# Side-chain edits at a minibinder's interface with a YrdC-like protein

The starting design is a 93-residue helical minibinder that rests its first and third helices against a YrdC-like domain-containing protein from Bacteroidota. All structures and binding outcomes described here are computed, and none is measured.

Target sequence: MLIKFNHIKDLSDARYASAAMAEWIGFSVGELPIQQVQEIVGWCAGPKITLEVGNTDTLETVQSWCTLLPVEAIECPQEDVDFWKQQLLAEYQYILNTSGNQSIALGDPNITINKVNPAVQSPSDIKALNPVAISLDCEKDMVVGMKNYDLWNDLLETLEIW

Starting design: GIDDLLEDLALLQMILRIVKKLYKKKNVEEFKKIIERIEEQIDKFKERLEKLLENPKGKKDEEYERLYEEYDDIIIEVLEELYPAYGKIRKKS

A model of the two together, with the target as the first chain:
């Protein structure tokens, strides 16, 4: 089973994702200062770097981030994929955000990624989906001090990821 | 600081737990070598941390920073070996 961590906001989450053997870690354009993202990415000795882009992001900003970071995949709304493929200077892998809680990593074969939230979904309910890949949002950790990963640990152990 | 070092130790322990699970499922020699390396490094880390905590504090901040940087490099090196080996067993499923 493959894992993607979305909306990386700090070094602690990126280090957890790398240790958890994540396939992807994702940053959203404009969510953090680019210098902070560069510092975090310097720690990522395994996962593929994904860049989430939205319809309010300018081409100049997105191209700047793609130049300054080792981006392997562009994550965008499914309806925008042809635009980004045409406009960006390099070739990327694409992760398409569809309606609902699914994304599609384009490839041979395509990989469906189920976005899950262990704060409101039990590990057994998530396991019952029989997912090929899951993604987890980092946006919900607002704890001061050392982070608590118990919910993610419980989920990943129940899914028998490793 | 000390919190950074404790985070490095926790990451090594997490990686060790994961590689041991992988080794139980797939008896891959690369995982066994990684396990032995991590176990050795955890033992050395604990010994060095204990000595650092027991010493009078002449240059403690420099020692923390050097130890943190050294173990950050070790974690990165382990992950660089572990990720390709994990990719191989996942593709064979």

On binder helix 1, L11, M14 and I15 cover the target helix around R15, Y16, A19 and A20. Farther along, I18, L22 and K25 meet the target's terminal W162, while R17 and K21 form salt bridges with its E157.

On binder helix 3, D72 and I76 lie against target W43, and Y83, Y86 and R90 reach the region around target M21. Binder D8 and D72 both pair with target R15. Each variant is made from, and compared with, the best design so far.

## I75->M + I76->F

I75->M + I76->F is predicted to bind far worse. Binder I75 only grazes target R15 beforehand, while neighbouring I76 rests on target W43. The variant cannot be placed reliably on the target. A rigid phenyl ring may crowd W43, although the longer methionine could also contribute.

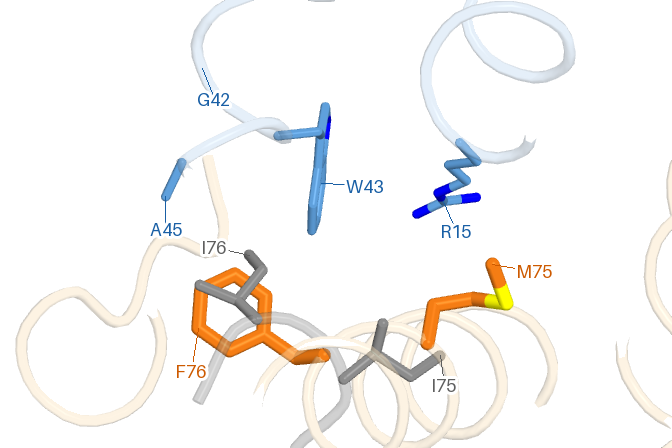
I75->M + I76->F near target R15, G42, W43 and A45, with old side chains in gray, new ones in orange and target residues in blue. Dashes in these pictures mark polar contacts in a single prediction; the discussion ignores those that don't recur across predictions.

## Q41->H + N55->L

With Q41->H + N55->L, predicted affinity is essentially unchanged. Binder position 41 is in helix 2 and position 55 is in a loop, and neither engages the target consistently before or after. The starting design is retained.

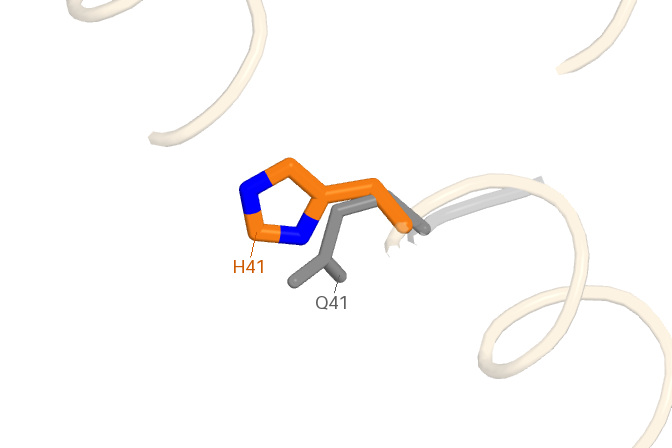
Q41->H, with no target residue close enough to draw.

## D8->K + Y86->G

D8->K + Y86->G is expected to be a much weaker binder, and its placement is uncertain. Lysine puts a positive charge where binder D8 pairs with target R15. Glycine removes the ring that lies against target M21 and hydrogen-bonds to the target's I161 backbone, and it may also loosen helix 3. Either edit could account for the loss.

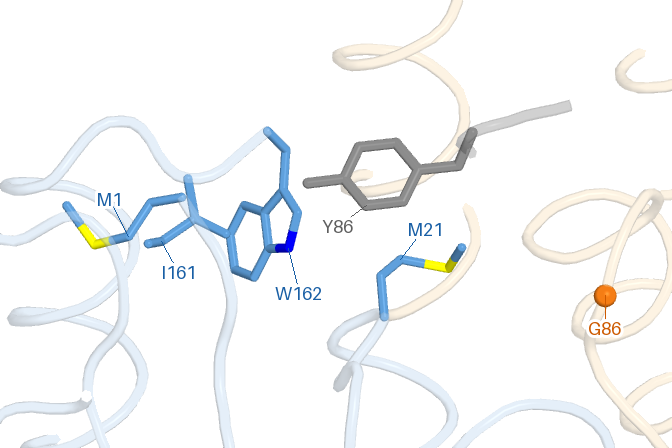
Y86->G laid onto the earlier pose, beside target M1, M21, I161 and W162.

## K44->E + D73->V

K44->E + D73->V outperforms the starting design in silico and becomes the best design so far. Neither binder position, 44 in helix 2 or 73 in helix 3, has a steady target contact before or after, so direct contacts do not explain the gain. Both edits are carried forward.

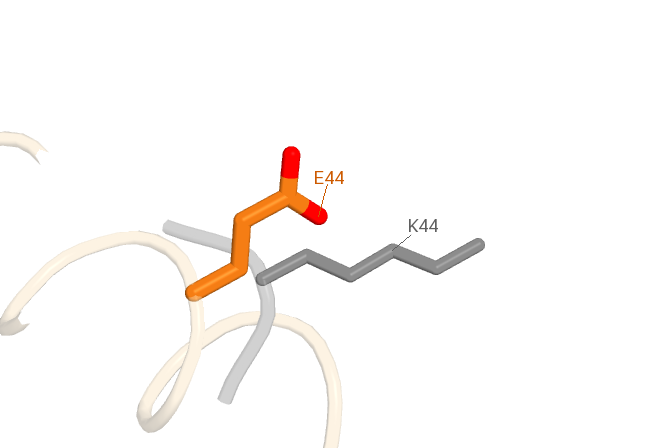
K44->E, with no target residue near enough to show.

## L11->M + L22->Y

Predicted affinity is far lower for L11->M + L22->Y. Binder M11 keeps leucine's contact with target R15 and adds S12, while binder Y22 extends from target W162 to M21 and I161. However, binder M14 loses target A19 and A20, and binder I15 also loses A19. The new side chains may reach farther at the expense of a close fit in the middle of helix 1.

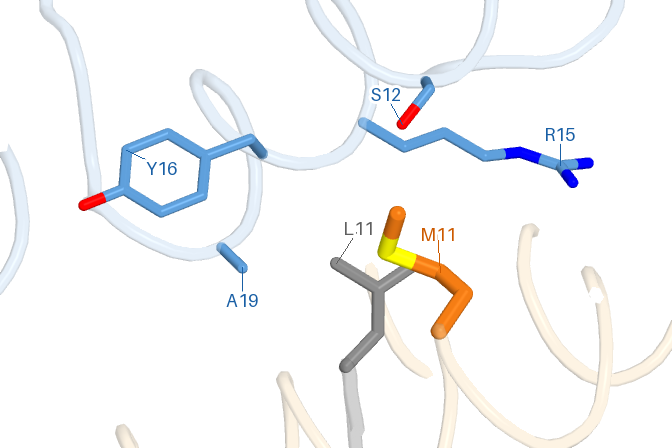
L11->M beside target S12, R15, Y16 and A19.

## L6->E + R17->Y

L6->E + R17->Y performs about the same in silico and is not retained. Binder position 6 stays clear of the interface. At binder position 17, tyrosine replaces the salt bridge to target E157 with a hydrogen bond and side-chain packing, which suggests that a positive charge is not essential here.

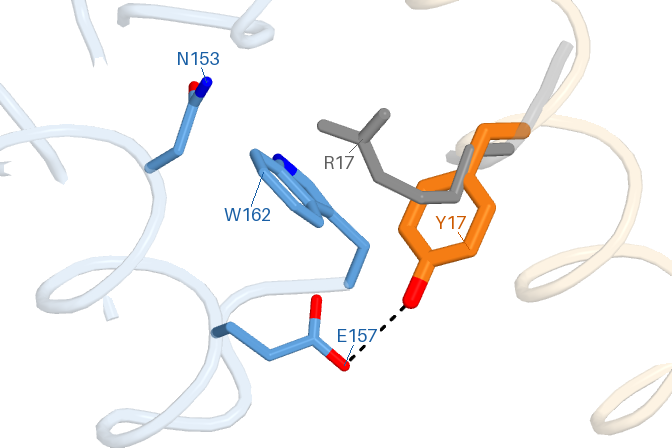
R17->Y beside target N153, E157 and W162.

## L11->W + Y83->I

L11->W + Y83->I is predicted to bind much worse. Binder Y83 fits among target S18, M21, G46 and P47 and hydrogen-bonds to the backbone of S18 and A22. Isoleucine has neither that reach nor a hydroxyl, and tryptophan adds considerable bulk where binder L11 meets target R15. No dependable pose emerges, and the two effects cannot be separated.

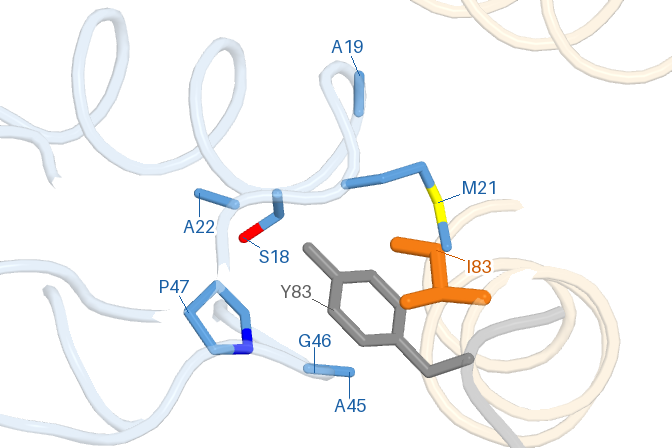
Y83->I laid onto the earlier pose, among target S18, A19, M21, A22, A45, G46 and P47.

## Y83->S + Y86->W

Y83->S + Y86->W underperforms by a wide margin in silico, with no trustworthy binding arrangement. Serine keeps a hydroxyl at binder position 83 but is probably too short to reach the target backbone as tyrosine does. One helical turn away, tryptophan enlarges the ring beside target M21 and may fit poorly as well.

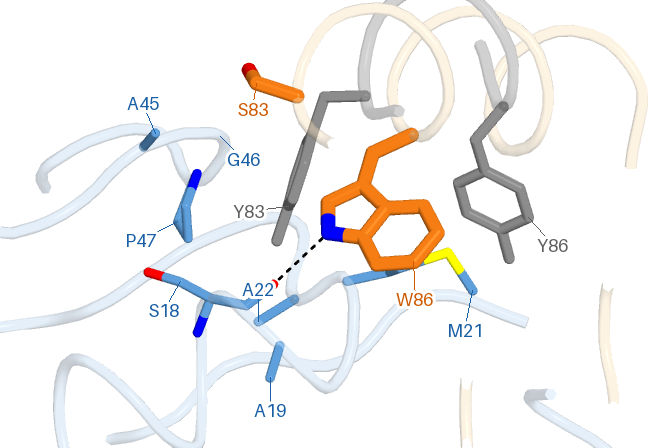
Y83->S + Y86->W near target S18, A19, M21, A22, A45, G46 and P47.

## L11->M + L22->V

L11->M + L22->V is expected to be a far weaker binder. Binder M11 still meets target R15, binder V22 still meets target W162, and binder K25 gains a salt bridge with target E160. These contacts do not explain the drop. Both variants containing M11 fare badly, but each also replaces L22, so methionine cannot be singled out.

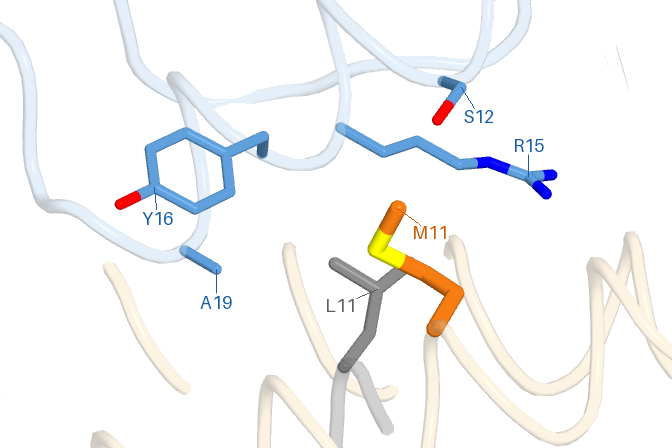
L11->M with target S12, R15, Y16 and A19 around it.

## K25->R + Y83->T

For K25->R + Y83->T, predicted affinity falls sharply. Binder R25 keeps the hydrogen bond to the target's W162 backbone but loses lysine's packing there. Binder T83 only brushes target A45 and G46, giving up tyrosine's backbone hydrogen bonds.

On helix 1, binder M14 loses target A19 and A20, and binder R17 loses its salt bridge. New contacts along helix 3, including binder V73 against target W43, apparently do not compensate.

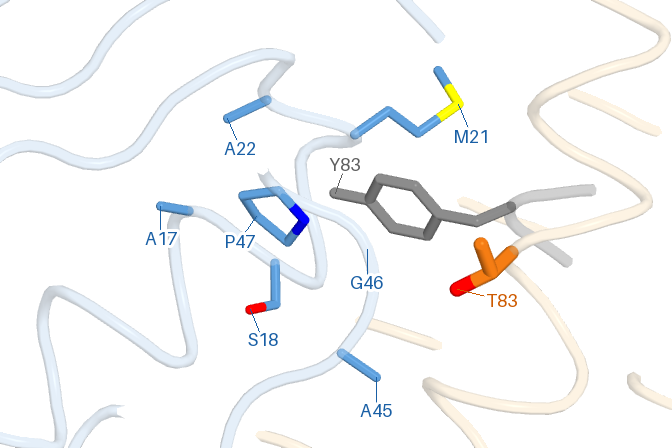
Y83->T near target A17, S18, M21, A22, A45, G46 and P47.

## M14->L + I76->V

M14->L + I76->V is predicted to bind worse. Binder M14 spans target Y16, A19 and A20, whereas leucine retains only Y16. The longer, unbranched methionine probably follows this alanine-lined surface more closely. Binder V76 still touches target W43, but with one carbon fewer than isoleucine, and may share in the loss.

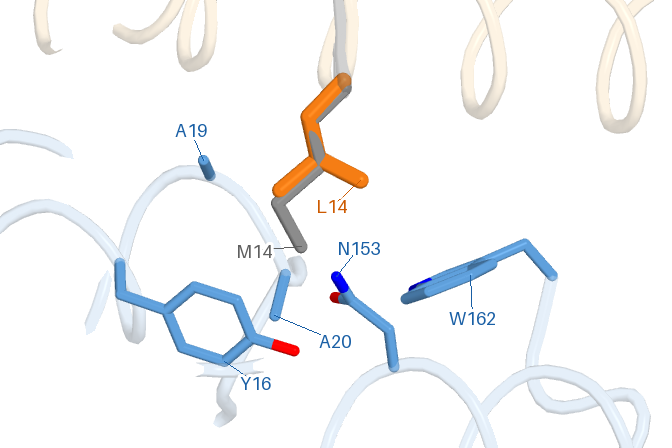
M14->L beside target Y16, A19, A20, N153 and W162.

## L11->Y + K25->F

L11->Y + K25->F underperforms in silico. Binder Y11 stays against target R15 and adds a hydrogen bond to its backbone. Binder F25 cannot donate lysine's hydrogen bond to target W162 and makes only glancing contact with it. Despite some gains elsewhere, binder M14 loses target A20 and binder R17 loses its salt bridge to target E157, suggesting that helix 1 sits less well.

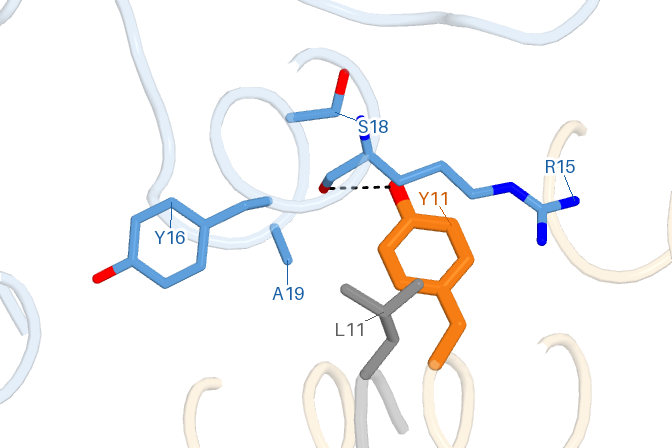
L11->Y beside target R15, Y16, S18 and A19.

## D3->S + K25->P

D3->S + K25->P has a much lower predicted affinity. Proline removes binder K25's contacts with target W162 and probably distorts the end of helix 1. The binder shifts: its S3 skims target G145 and M146, and its E7 and A10 meet target K147, Y149 and N153. The salt bridges from binder K21 to target E157 and from binder D72 to target R15 are lost, as is D72's contact with target W43.

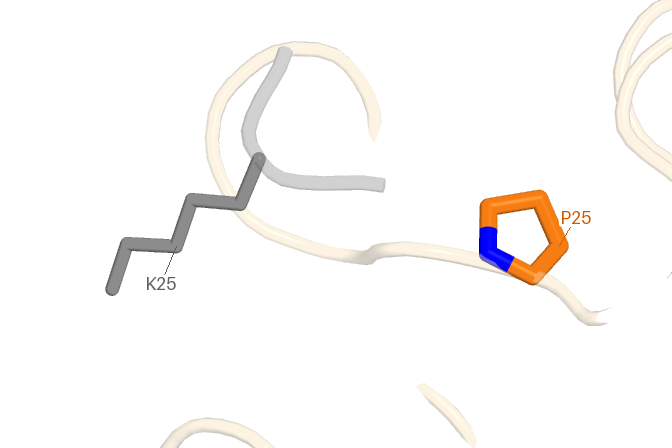
K25->P with the earlier binder laid onto the new pose and no target residue close enough to draw.

## K25->A + Y83->V

K25->A + Y83->V is predicted to bind far worse and has no well-defined position on the target. Both edits put small nonpolar groups in place of long binder side chains that hydrogen-bond to the target backbone, K25 at W162 and Y83 at S18 and A22. Every replacement of Y83 tested accompanies a large loss, though always alongside another interface edit.

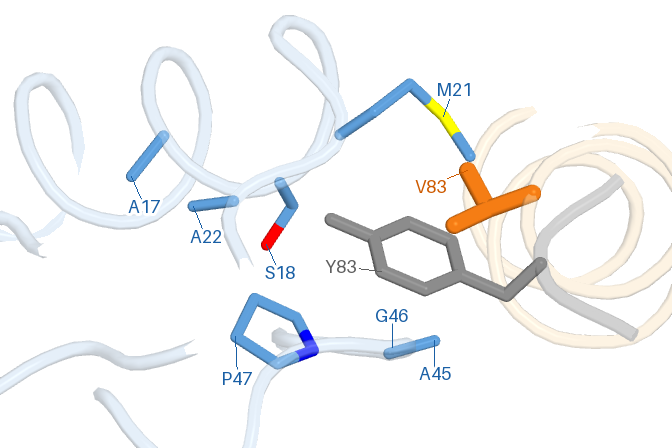
Y83->V laid onto the earlier pose, among target A17, S18, M21, A22, A45, G46 and P47.

## E7->V + I76->V

With E7->V + I76->V, the design is expected to be a much weaker binder. In the best design so far, binder E7 hydrogen-bonds to target S12, which a valine side chain cannot do. The other edit trims the side chain against target W43. The predicted pose is too uncertain to show which contacts survive.

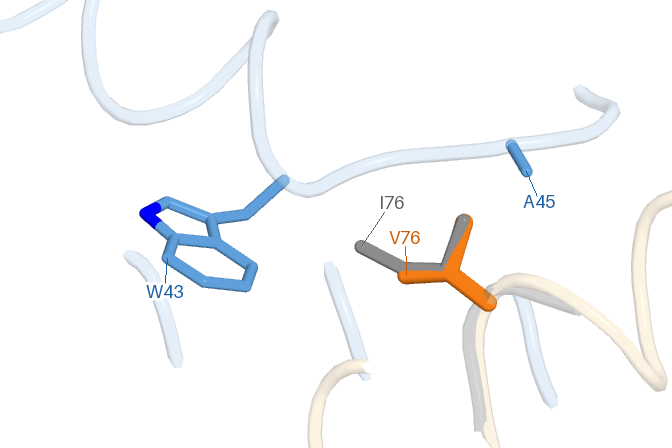
I76->V beside target W43 and A45.

## E7->H + I76->V

E7->H + I76->V is predicted to bind worse. Binder H7 makes only faint contact with target S12, binder V76 remains against target W43, and binder K21 loses contact with target W162. This variant differs from the preceding one only at position 7 and suffers less, so histidine appears better tolerated there than valine, perhaps because it is polar.

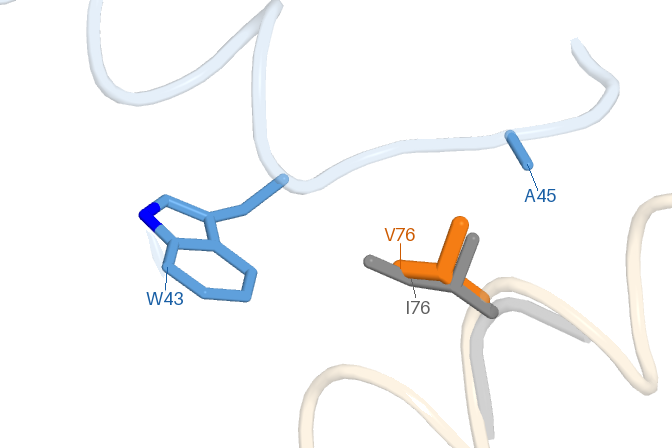
I76->V with target W43 and A45 alongside.

## D3->Y + D72->A

D3->Y + D72->A is expected to be a stronger binder and becomes the best design so far. Binder position 3 has no steady target contact as either residue. Binder A72 gives up the salt bridge with target R15 but stays against target W43. Meanwhile, binder E7 forms a salt bridge with R15 and binder E69 settles against W43.

A small, helix-favoring side chain may suit the indole ring better than a carboxylate does, with E7 taking over the charge pairing. Neither edit is tested alone, so the credit belongs to the pair.

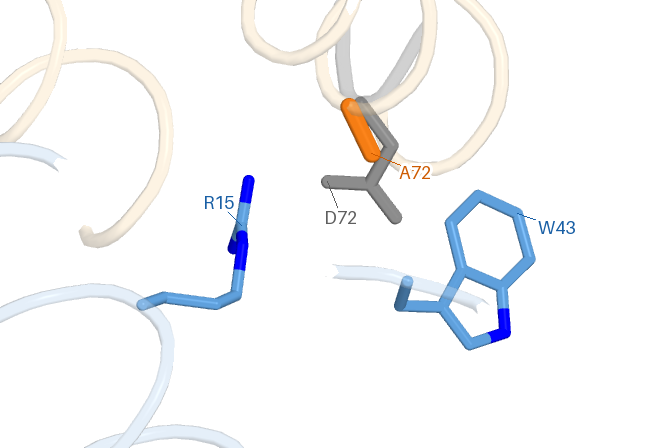
D72->A beside target R15 and W43.

## The final design

The best design overall carries D3->Y + K44->E + D72->A + D73->V. It is predicted to bind far better than the starting design, and its interface is modelled with confidence. Of the edited positions, only 72 contacts the target steadily.

Final design: GIYDLLEDLALLQMILRIVKKLYKKKNVEEFKKIIERIEEQIDEFKERLEKLLENPKGKKDEEYERLYEEYAVIIIEVLEELYPAYGKIRKKS

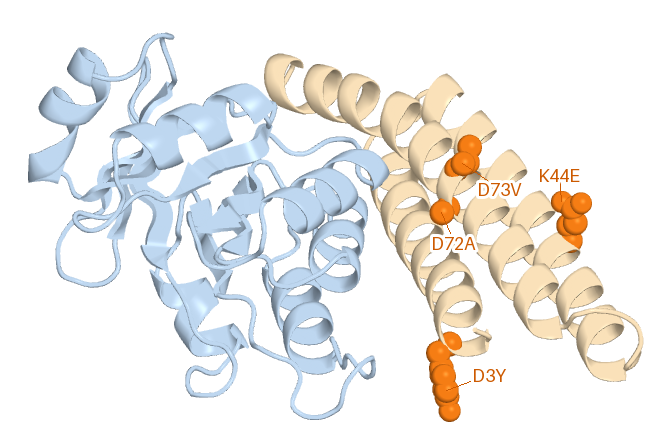
The whole final complex, with the target in pale blue, the binder in pale orange and side chains that differ from the start as orange spheres.

## What the target wants from a binder

On binder helix 1, the predictions favor acidic residues at 7 and 8, facing target R15, with leucine at 11. Methionine at 14 and isoleucine at 15 cover the target's Y16, A19 and A20 patch. Aliphatic I18 and L22 meet target W162, and K25 supplies both packing and a backbone hydrogen bond there. Position 17 accepts arginine or tyrosine opposite target E157.

On binder helix 3, they favor alanine at 72 and isoleucine at 76 against target W43. Tyrosine at 83 appears central, combining a ring that fits between target M21 and P47 with a hydroxyl that reaches the backbone. Binder L82 and Y86 add cover over target M21, and binder R90 pairs with target E23.

Because the edits come in pairs, these preferences are inferences. The predictions argue against shortening Y83, replacing L11, L22 or K25, resizing I76, and removing the acids near target R15 on helix 1. They also caution against edits that add contacts locally while drawing binder M14 away from the target's alanines.